The target is a glutaredoxin domain-containing protein from a Clostridiales bacterium. Its site is a helical surface, met here by a helical minibinder of 91 residues.

Target sequence: MKINIEKAVDITNTCLCCNTIKEIEEKLKEYNEKNKTEYTLEIKCFLYTTNDCGICALAKNLIKSQNLKIQVIHAESDQQIEYLRENNVHSFPALEIKAGEKTEFITGSEAGAYIASNMSKFK

Starting binder: GKEKFKKLIDKFIEKVEKLGLANNESVKAALKGIRKAAKEKPDADSAMDFLEEEIEELEEFEGKELTEEEEERIIKNIYKFAFIVQGAAQQ

Modelled complex:
Amino acid sequence: MKINIEKAVDITNTCLCCNTIKEIEEKLKEYNEKNKTEYTLEIKCFLYTTNDCGICALAKNLIKSQNLKIQVIHAESDQQIEYLRENNVHSFPALEIKAGEKTEFITGSEAGAYIASNMSKFK
Amino acid sequence: GKEKFKKLIDKFIEKVEKLGLANNESVKAALKGIRKAAKEKPDADSAMDFLEEEIEELEEFEGKELTEEEEERIIKNIYKFAFIVQGAAQQ
């Protein structure tokens, strides 16, 4: 059941980093029942990394060893760097949690700690 | 400060080794990061209470045969500690 993930996130108006997937899904279910819609939620997670970054290496090892659903992106193209700057991302690693047009970032060692503390979110 | 922080890091590494996890490839990576941060002279008084709590948590598992769930929780805590230590070293 997949109709429009961008619209589903806008309607729920839910903090992506603050809530569990279950909490977000429950809010969407309530909306769908009330409005007779069948929206689904797809959360995409990215970890932006750079060269000579020990915290990035540690986070990549965690993602790989725990088989987490986070796509690792080595940020090297001008387009990637500009995207990060437009989102006020100024340090690495940068964890992006994205659902449609809504996106949230956590950066630095805090990004790694977030991933470690919330691994079930990414499985 | 600095000497107490280094002693906590050394104690944490000792506890991980006593749990038999030092041969785990993901644990090796975390320990390498911790050792590097300790050598670069982190000063993280604000993180000491958290580090002491993690060490105490590892002590609960000494002498036990770990379940998969317990091992996963321990690996999670090792990485949390590693991120805190490396973050402190960069400040």
């Amino acid at each position: 059941m997949k109709i429009n993930i961008e619209k589903a996130v806008d309607i729920t108006n839910t903090c992506l980093c603050c809530n569990t997937i279950k909490e977000i899904e429950e809010k969407l279910k309530e909306y769908n029942e009330k409005n007779k819609t069948e929206y689904t939620l797809e959360i995409k997670c990215f970890l932006y990394t750079t060269n000579d970054c020990g915290i990035c290496a540690l986070a990549k090892n965690l993602i790989k060893s725990q088989n987490l659903k986070i796509q690792v992106i080595h940020a090297e193209s001008d387009q990637q760097i500009e995207y990060l700057r437009e989102n006020n991302v100024h340090s690495f690693p940068a964890l992006e949690i994205k659902a449609g047009e809504k996106t949230e970032f956590i950066t630095g060692s805090e990004a790694g700690a977030y991933i470690a503390s919330n691994m079930s979110k990414f499985k | 400060g600095k000497e107490k922080f280094k002693k906590l890091i050394d104690k944490f590494i000792e506890k991980v080794e006593k749990l038999g996890l030092a041969n785990n490839e993901s644990v090796k990576a975390a320990l390498k990061g911790i050792r590097k941060a300790a050598k670069e002279k982190p000063d993280a008084d604000s993180a000491m209470d958290f580090l002491e709590e993690e060490i105490e948590e590892l002590e609960e598992f000494e002498g036990k045969e770990l379940t998969e769930e317990e091992e996963e929780r321990i690996i999670k805590n090792i990485y949390k500690f590693a991120f805190i230590v490396q973050g402190a070293a960069q400040q």

The site spans target residues Gly54 to Gln66 and Ser109 to Met119. The binder engages it mainly through its fourth helix, from Glu72 to Gln90, with Ala29 of its second helix also in contact. Nothing here is measured: structures and outcomes alike are computed predictions. Each mutant is built from and compared with the incumbent, the best design so far.

## Mutant 1

Binder Ile13 goes to Leu and Lys80 to Ile. Ile13 has no lasting target contact, while Lys80 grazes target Ala116 and Ser117. The mutant's predicted engagement strengthens, and it becomes the incumbent with both mutations. Ile80 settles against Ser117, Leu13 stays off the interface, and binder Gln86 loosens from target Ile55. A compact nonpolar side chain may suit this shallow patch better than lysine, though neither mutation is tested alone.

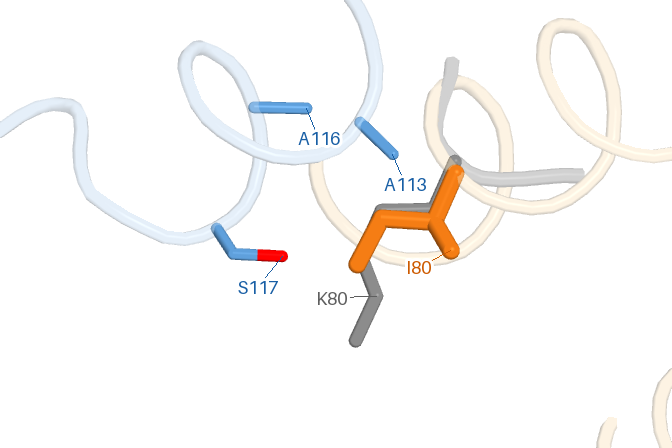
Lys80 to Ile near target Ala113, Ala116 and Ser117, with the old side chain gray, the new one orange and target residues blue. Throughout, dashed lines are the polar contacts of just the one model drawn; the text follows the consensus of the predictions, so the two can differ.

## Mutant 2

Binder Tyr79, which lies against target Leu58 and Leu62, goes to Glu. This makes for a far worse predicted binder, with no reliable placement on the target. A carboxylate beside two leucines probably gives up water without finding a compensating partner.

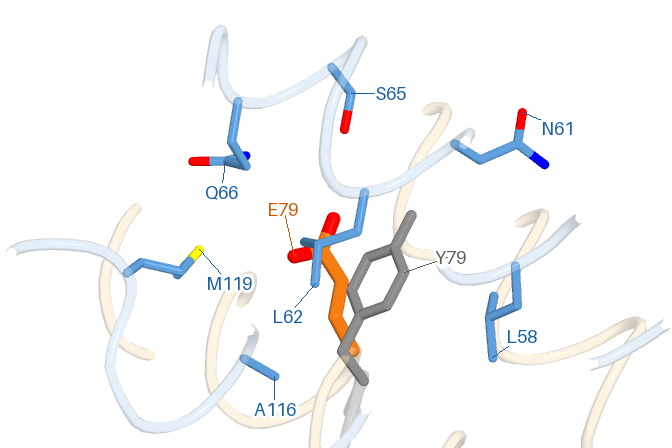
Tyr79 to Glu, superimposed near target Leu58, Asn61 and Leu62.

## Mutant 3

Binder Gly20, in a loop, goes to Lys, and Phe81, in the fourth helix, to Leu. Neither holds a target contact. In the modelled complex, the mutant binds more favorably than the incumbent and replaces it. The new residues also stay clear of the target, so contacts do not explain the gain; it may arise within the binder's fold.

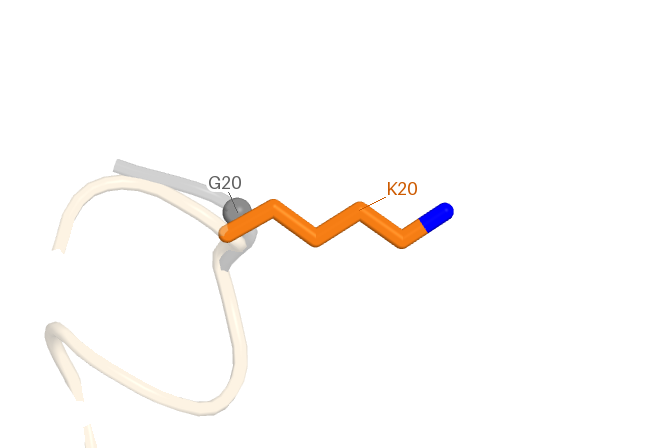
Gly20 to Lys, with no target residue close enough to draw.

## Mutant 4

Binder Tyr79 goes to Phe and Phe83 to Tyr. Tyr79 covers target Leu58 and Leu62, while Phe83 fills a pocket formed by Ile55, Leu58, Ala59, Leu62, Gly112 and Ala113. The pair is predicted to leave binding much weaker, and the docking becomes uncertain. A hydroxyl pushed into that nonpolar pocket is a plausible cause, but the hydroxyl lost at 79 could contribute.

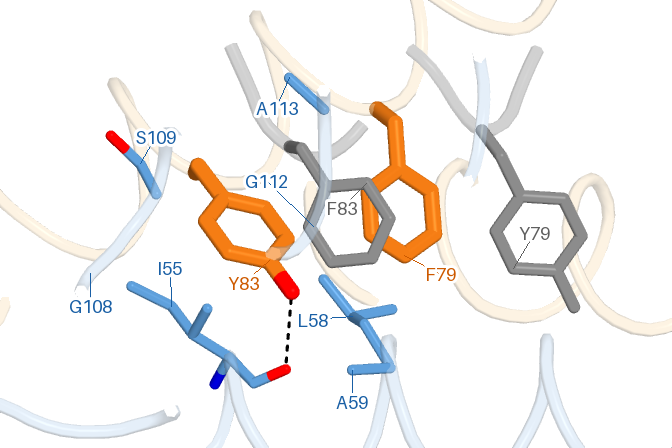
Phe83 to Tyr and Tyr79 to Phe, with target Ile55, Leu58, Ala59, Gly112 and Ala113.

## Mutant 5

Binder Ser26 and Ile80 both go to Leu. Ser26 brushes target Ser65 and Gln66; Ile80 rests on Ala116 and Ser117. The computed effect is reduced engagement. Leu26 meets Ser65 and Leu80 shifts to Ala113. Binder Phe83 trades Leu62 for Ala116 and Gln86 gains Ile55, but Ala29 and Gln90 lose their contacts. The different branching at 80 may reseat the helix, or leucine may suit the polar rim poorly at 26.

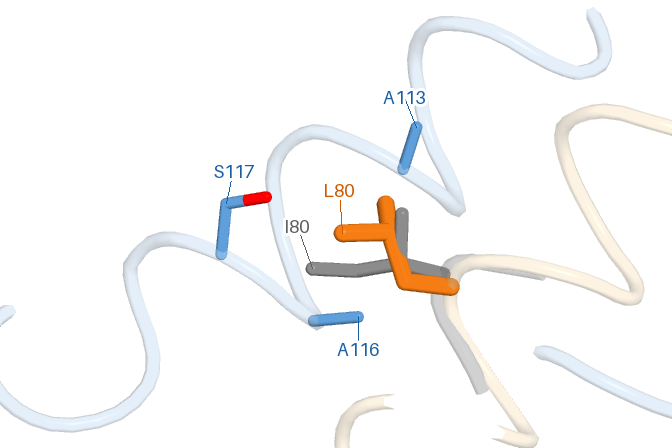
Ile80 to Leu beside target Ala113, Ala116 and Ser117.

## Mutant 6

Binder Ala29, touching target Asn61, goes to Glu, and the pocket residue Phe83 goes to Tyr. The mutant is expected to fall far short of the incumbent. No dependable complex emerges. Tyr83 recurs with a different partner, which adds suspicion, although a larger, charged residue at 29 could also crowd the interface.

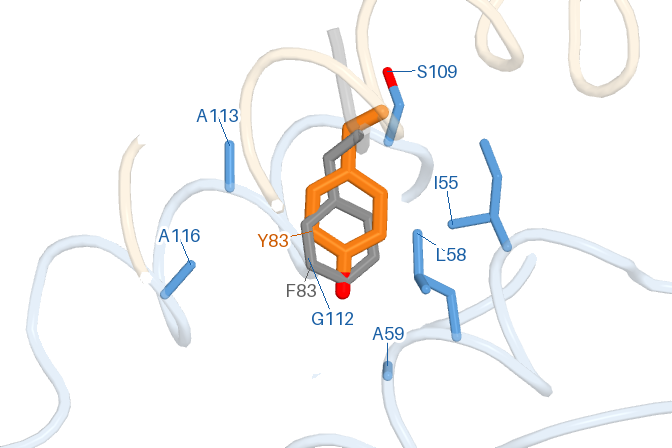
Phe83 to Tyr among target Ile55, Leu58, Ala59, Gly112 and Ala113.

## Mutant 7

Binder Phe50, on the third helix and without sustained target contact, goes to Lys. Engagement likely remains about steady, and the incumbent stays. Lys50 is also off the interface, which probably explains the tolerance. Elsewhere, binder Gln86 gains target Ile55 as Ala29 leaves Asn61.

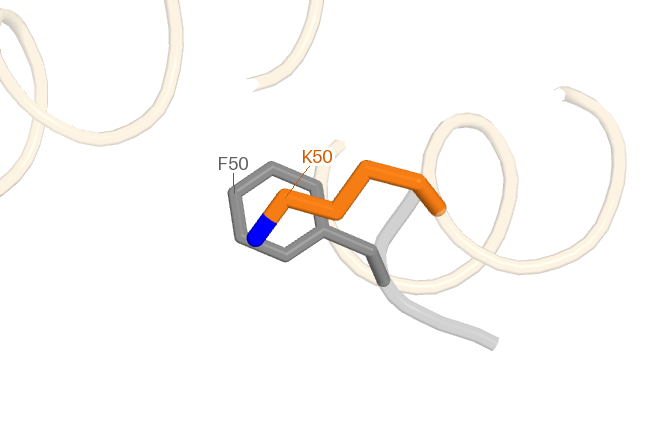
Phe50 to Lys, with no target residue near enough to show.

## Mutant 8

Binder Glu72, now only skimming target Met119, goes to Asp, and Phe83 in the pocket goes to Tyr. Against the target, this makes for a much poorer binder in the prediction, with no settled position. Shortening a peripheral acid is a mild change, so Tyr83 is the likelier cause.

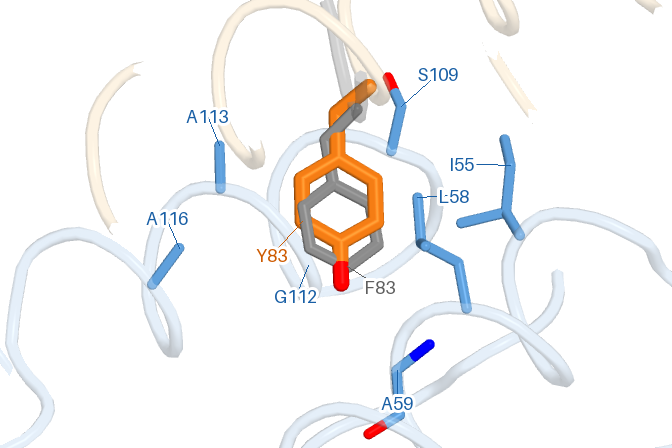
Phe83 to Tyr, surrounded by target Ile55, Leu58, Ala59 and Ala113.

## Mutant 9

Binder Tyr79 goes to Ser and Gln86 to Ile. Tyr79 shields target Leu58 and Leu62; Gln86 lightly touches Gly54, Ile55 and Leu58. The modelled mutant binds far less favorably and cannot be placed with confidence. Serine probably leaves the leucines uncovered, while a branched isoleucine may fit awkwardly at 86.

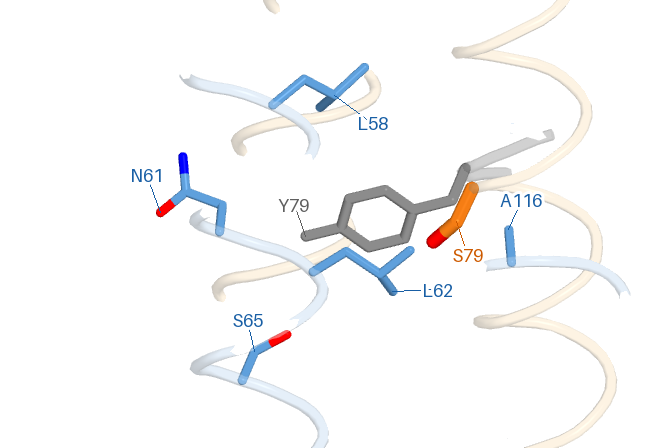
Tyr79 to Ser, superimposed near target Leu58, Asn61 and Leu62.

## Mutant 10

Binder Phe83, in the pocket, goes to Met, and Gln90, against target Ile55, to Asn. The mutant is predicted to bind less tightly. Met83 keeps the pocket contacts except Leu62, and the shorter Asn90 scarcely reaches Ile55. Binder Ala82 and Gln86 draw closer to the target. Methionine seems to preserve the pocket's nonpolar fit, but either mutation could account for the loss.

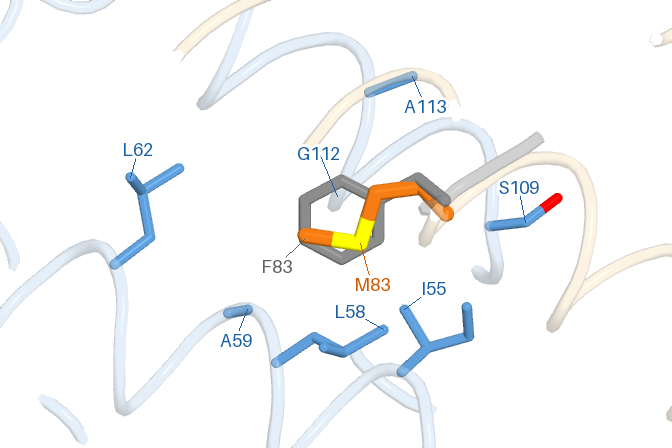
Phe83 to Met among target Ile55, Leu58, Ala59, Leu62, Gly112 and Ala113.

## Mutant 11

Binder Ala30, which grazes target Leu58, goes to Gly. Computed engagement declines. Gly30 still grazes Leu58, and binder Phe83 loses Leu62, although Ser26 gains a hydrogen bond to Ser65 and Ala82 and Gln86 pack more closely. The contacts give no clear explanation; glycine may destabilize the second helix.

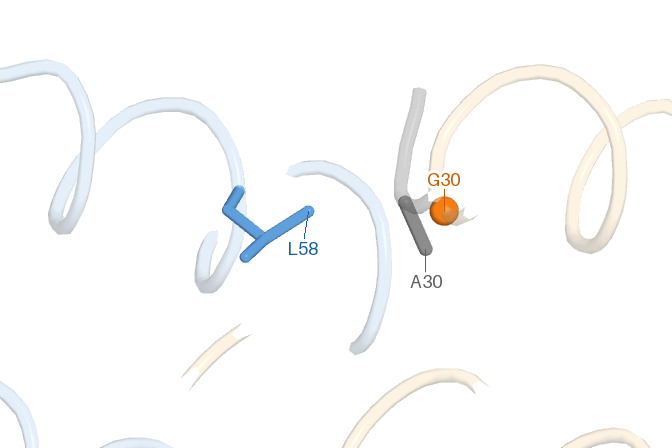
Ala30 to Gly beside target Leu58.

## Mutant 12

Binder Ala82, in faint contact with target Leu58, goes to Ser, and the buried Phe83 to Tyr. Expected binding falls well below the incumbent's, and the arrangement is unresolved. Ser82 adds polarity near a leucine, but Tyr83 has now accompanied a large loss with four different partners, suggesting that the pocket cannot accommodate its hydroxyl.

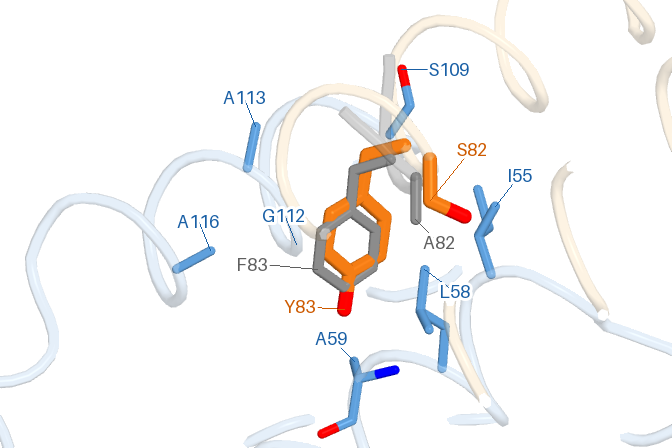
Phe83 to Tyr and Ala82 to Ser, with target Ile55, Leu58, Ala59 and Ala113.

## Mutant 13

Binder Tyr79, over target Leu58 and Leu62, goes to Arg, and Gln86, loosely near Gly54, Ile55 and Leu58, to Phe. Predicted engagement fades sharply. The binder docks differently, with Arg79 hydrogen bonding to Ser117 and Phe86 against Leu62. Charge at 79, bulk at 86, or both may disrupt the original fit.

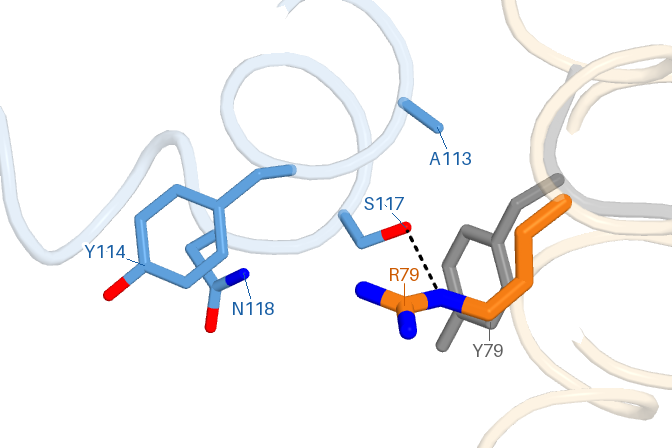
Tyr79 to Arg, superimposed near target Ala113, Tyr114, Ser117 and Asn118.

## Mutant 14

Binder Ile80, on target Ala116 and Ser117, goes to Met, and Ala82, at the edge of Leu58, to Leu. The result is a worse predicted binder. Met80 adds Ala113, Leu82 and binder Gln86 press on Leu58, and Tyr79 hydrogen bonds to Ser65. However, Tyr79 loses Leu58, Lys76 loses Ala116 and Ala29 loses Asn61. The added bulk may displace existing contacts.

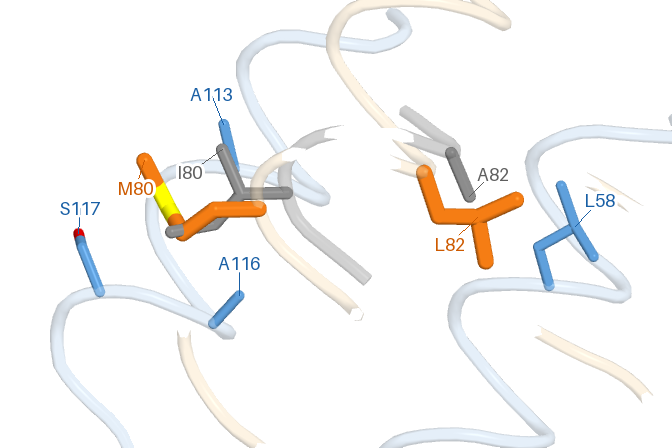
Ile80 to Met and Ala82 to Leu, with target Leu58, Ala113, Ala116 and Ser117.

## Mutant 15

Binder Phe83, which spans the pocket from target Ile55 to Ala113, goes to Val. In the modelled complex, binding is far less favorable and no orientation is trustworthy. Valine is nonpolar but probably too short to fill the pocket, and it is also a poorer helix former.

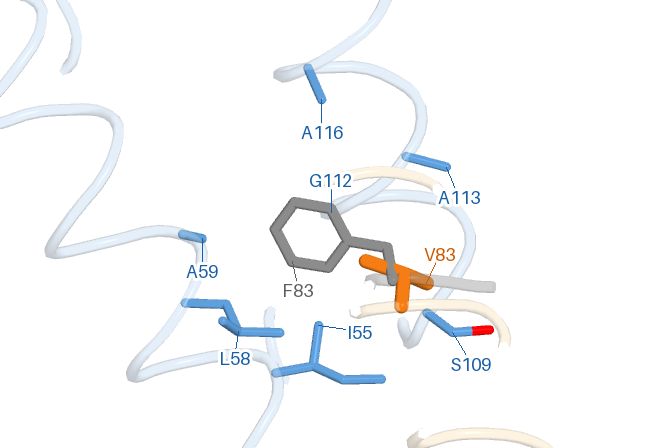
Phe83 to Val among target Ile55, Leu58, Ala59, Gly112 and Ala113.

## Mutant 16

Binder Tyr79, against target Leu58 and Leu62, goes to Phe, and Gly87, just touching Ile55 and Ser109, to Ala. Binding is predicted to loosen. Phe79 keeps both leucines and adds Asn61, while Ala87's contacts remain slight. Binder Ala82 gains Leu58, but Ala29 and Gln90 lose their partners. The missing hydroxyl or the added methyl could be responsible. Since Phe79 still docks here, Tyr83 looks the main problem in mutant 4.

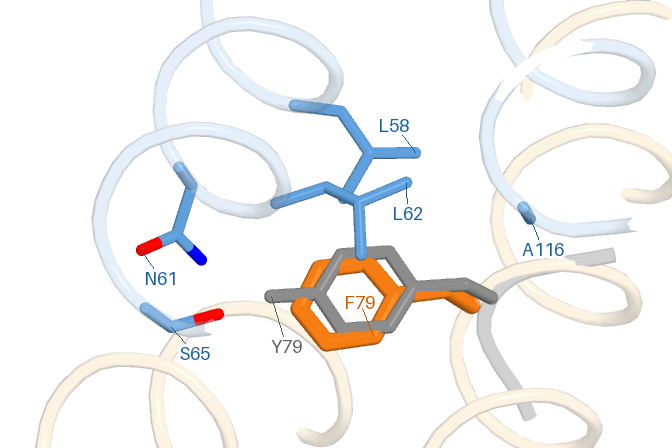
Tyr79 to Phe near target Leu58, Asn61 and Leu62.

## Mutant 17

Binder Ser26, brushing target Ser65 and Gln66, goes to Asn, and Tyr79, on Leu58 and Leu62, to Thr. The computed effect leaves engagement comparable, and the incumbent stays. Asn26 hydrogen bonds to Ser65 and Thr79 retains Leu62. Binder Gln86 gains Ile55, while Ala29, Lys76 and Phe83 each give up some contact. A ring at 79 is apparently not essential: threonine's methyl may preserve some packing, and Asn26 may compensate.

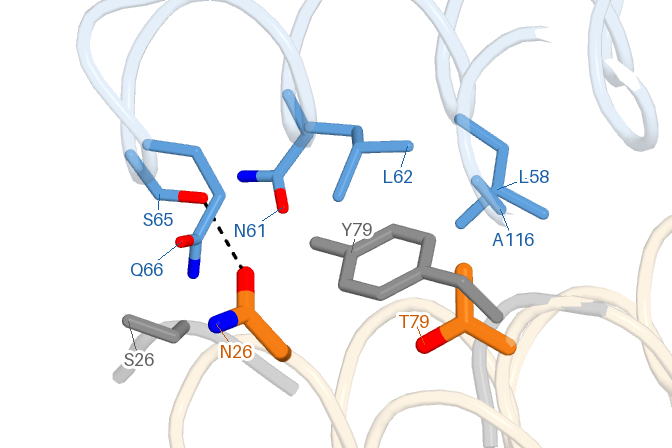
Tyr79 to Thr and Ser26 to Asn, with target Leu58, Leu62, Ser65 and Gln66.

## Mutant 18

Binder Tyr79, covering target Leu58 and Leu62, goes to Phe, and the pocket's Phe83 to Glu. The mutant is expected to trail the incumbent by a wide margin, and its placement is unreliable. Burying a charge in the nonpolar pocket is the likely reason, since Phe79 can dock when Phe83 is present.

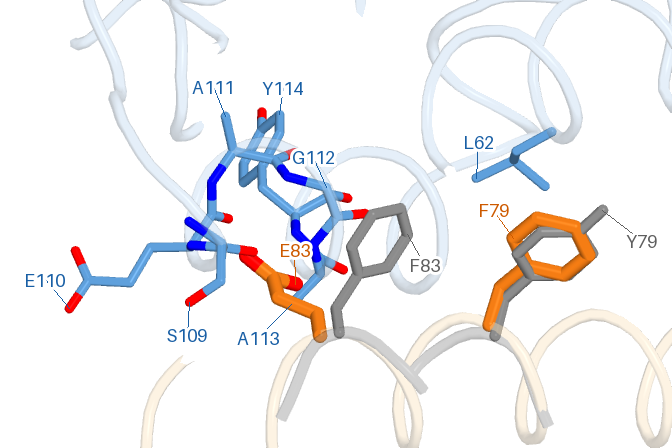
Tyr79 to Phe and Phe83 to Glu, superimposed near target Leu62, Gly112 and Ala113.

## Mutant 19

Binder Gln86, in light contact with target Gly54, Ile55 and Leu58, goes to Met. Engagement likely intensifies, and the mutant becomes the incumbent. Met86 lies firmly against Gly54 and Ile55, although binder Phe83 loses Leu62. Methionine offers glutamine's reach without the polar amide, which probably suits this nonpolar surface, and it is more flexible than the isoleucine and phenylalanine tried here.

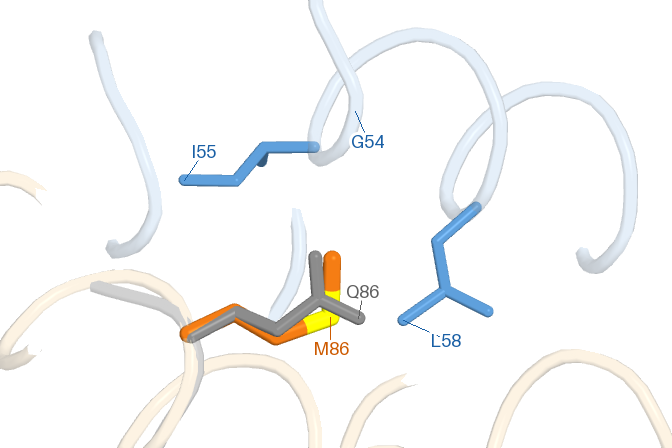
Gln86 to Met beside target Gly54, Ile55 and Leu58.

## The resulting design

Mutant 19 is the best overall, carrying Ile13 to Leu, Gly20 to Lys, Lys80 to Ile, Phe81 to Leu and Gln86 to Met. It is predicted to bind far better than the start, with a confidently modelled interface.

Final binder: GKEKFKKLIDKFLEKVEKLKLANNESVKAALKGIRKAAKEKPDADSAMDFLEEEIEELEEFEGKELTEEEEERIIKNIYILAFIVMGAAQQ

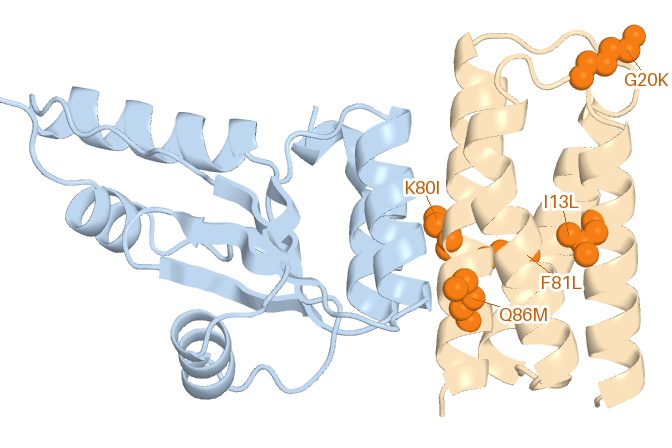
The whole final complex, with the target pale blue, the binder pale orange and side chains that differ from the start as orange spheres.

## What this target wants

The predictions favor a binder helix with a largely nonpolar face, anchored by Phe83 among target Ile55, Leu58, Ala59, Gly112 and Ala113. That pocket appears to need a large side chain without polar groups. Methionine keeps the binder docked in a weaker mutant; valine, tyrosine and glutamate are best avoided.

Around the anchor, they favor Tyr79 over target Leu58 and Leu62, where it finally also hydrogen bonds to Asn61. Threonine with Asn26 is an alternative, whereas every mutant with a charge or serine at 79 fares poorly. They also favor compact Ile80 against Ala116 and Ser117, and flexible, nonpolar Met86 against Gly54 and Ile55.

At the edges, binder Lys76 rests on target Ala116, Ser117 and Met119, Gln90 on Ile55, and Ala29 on Asn61. The predictions favor keeping Ala30 over glycine and, more tentatively, small residues at 82 and 87. Extra contacts from bulkier side chains do not by themselves improve predicted binding.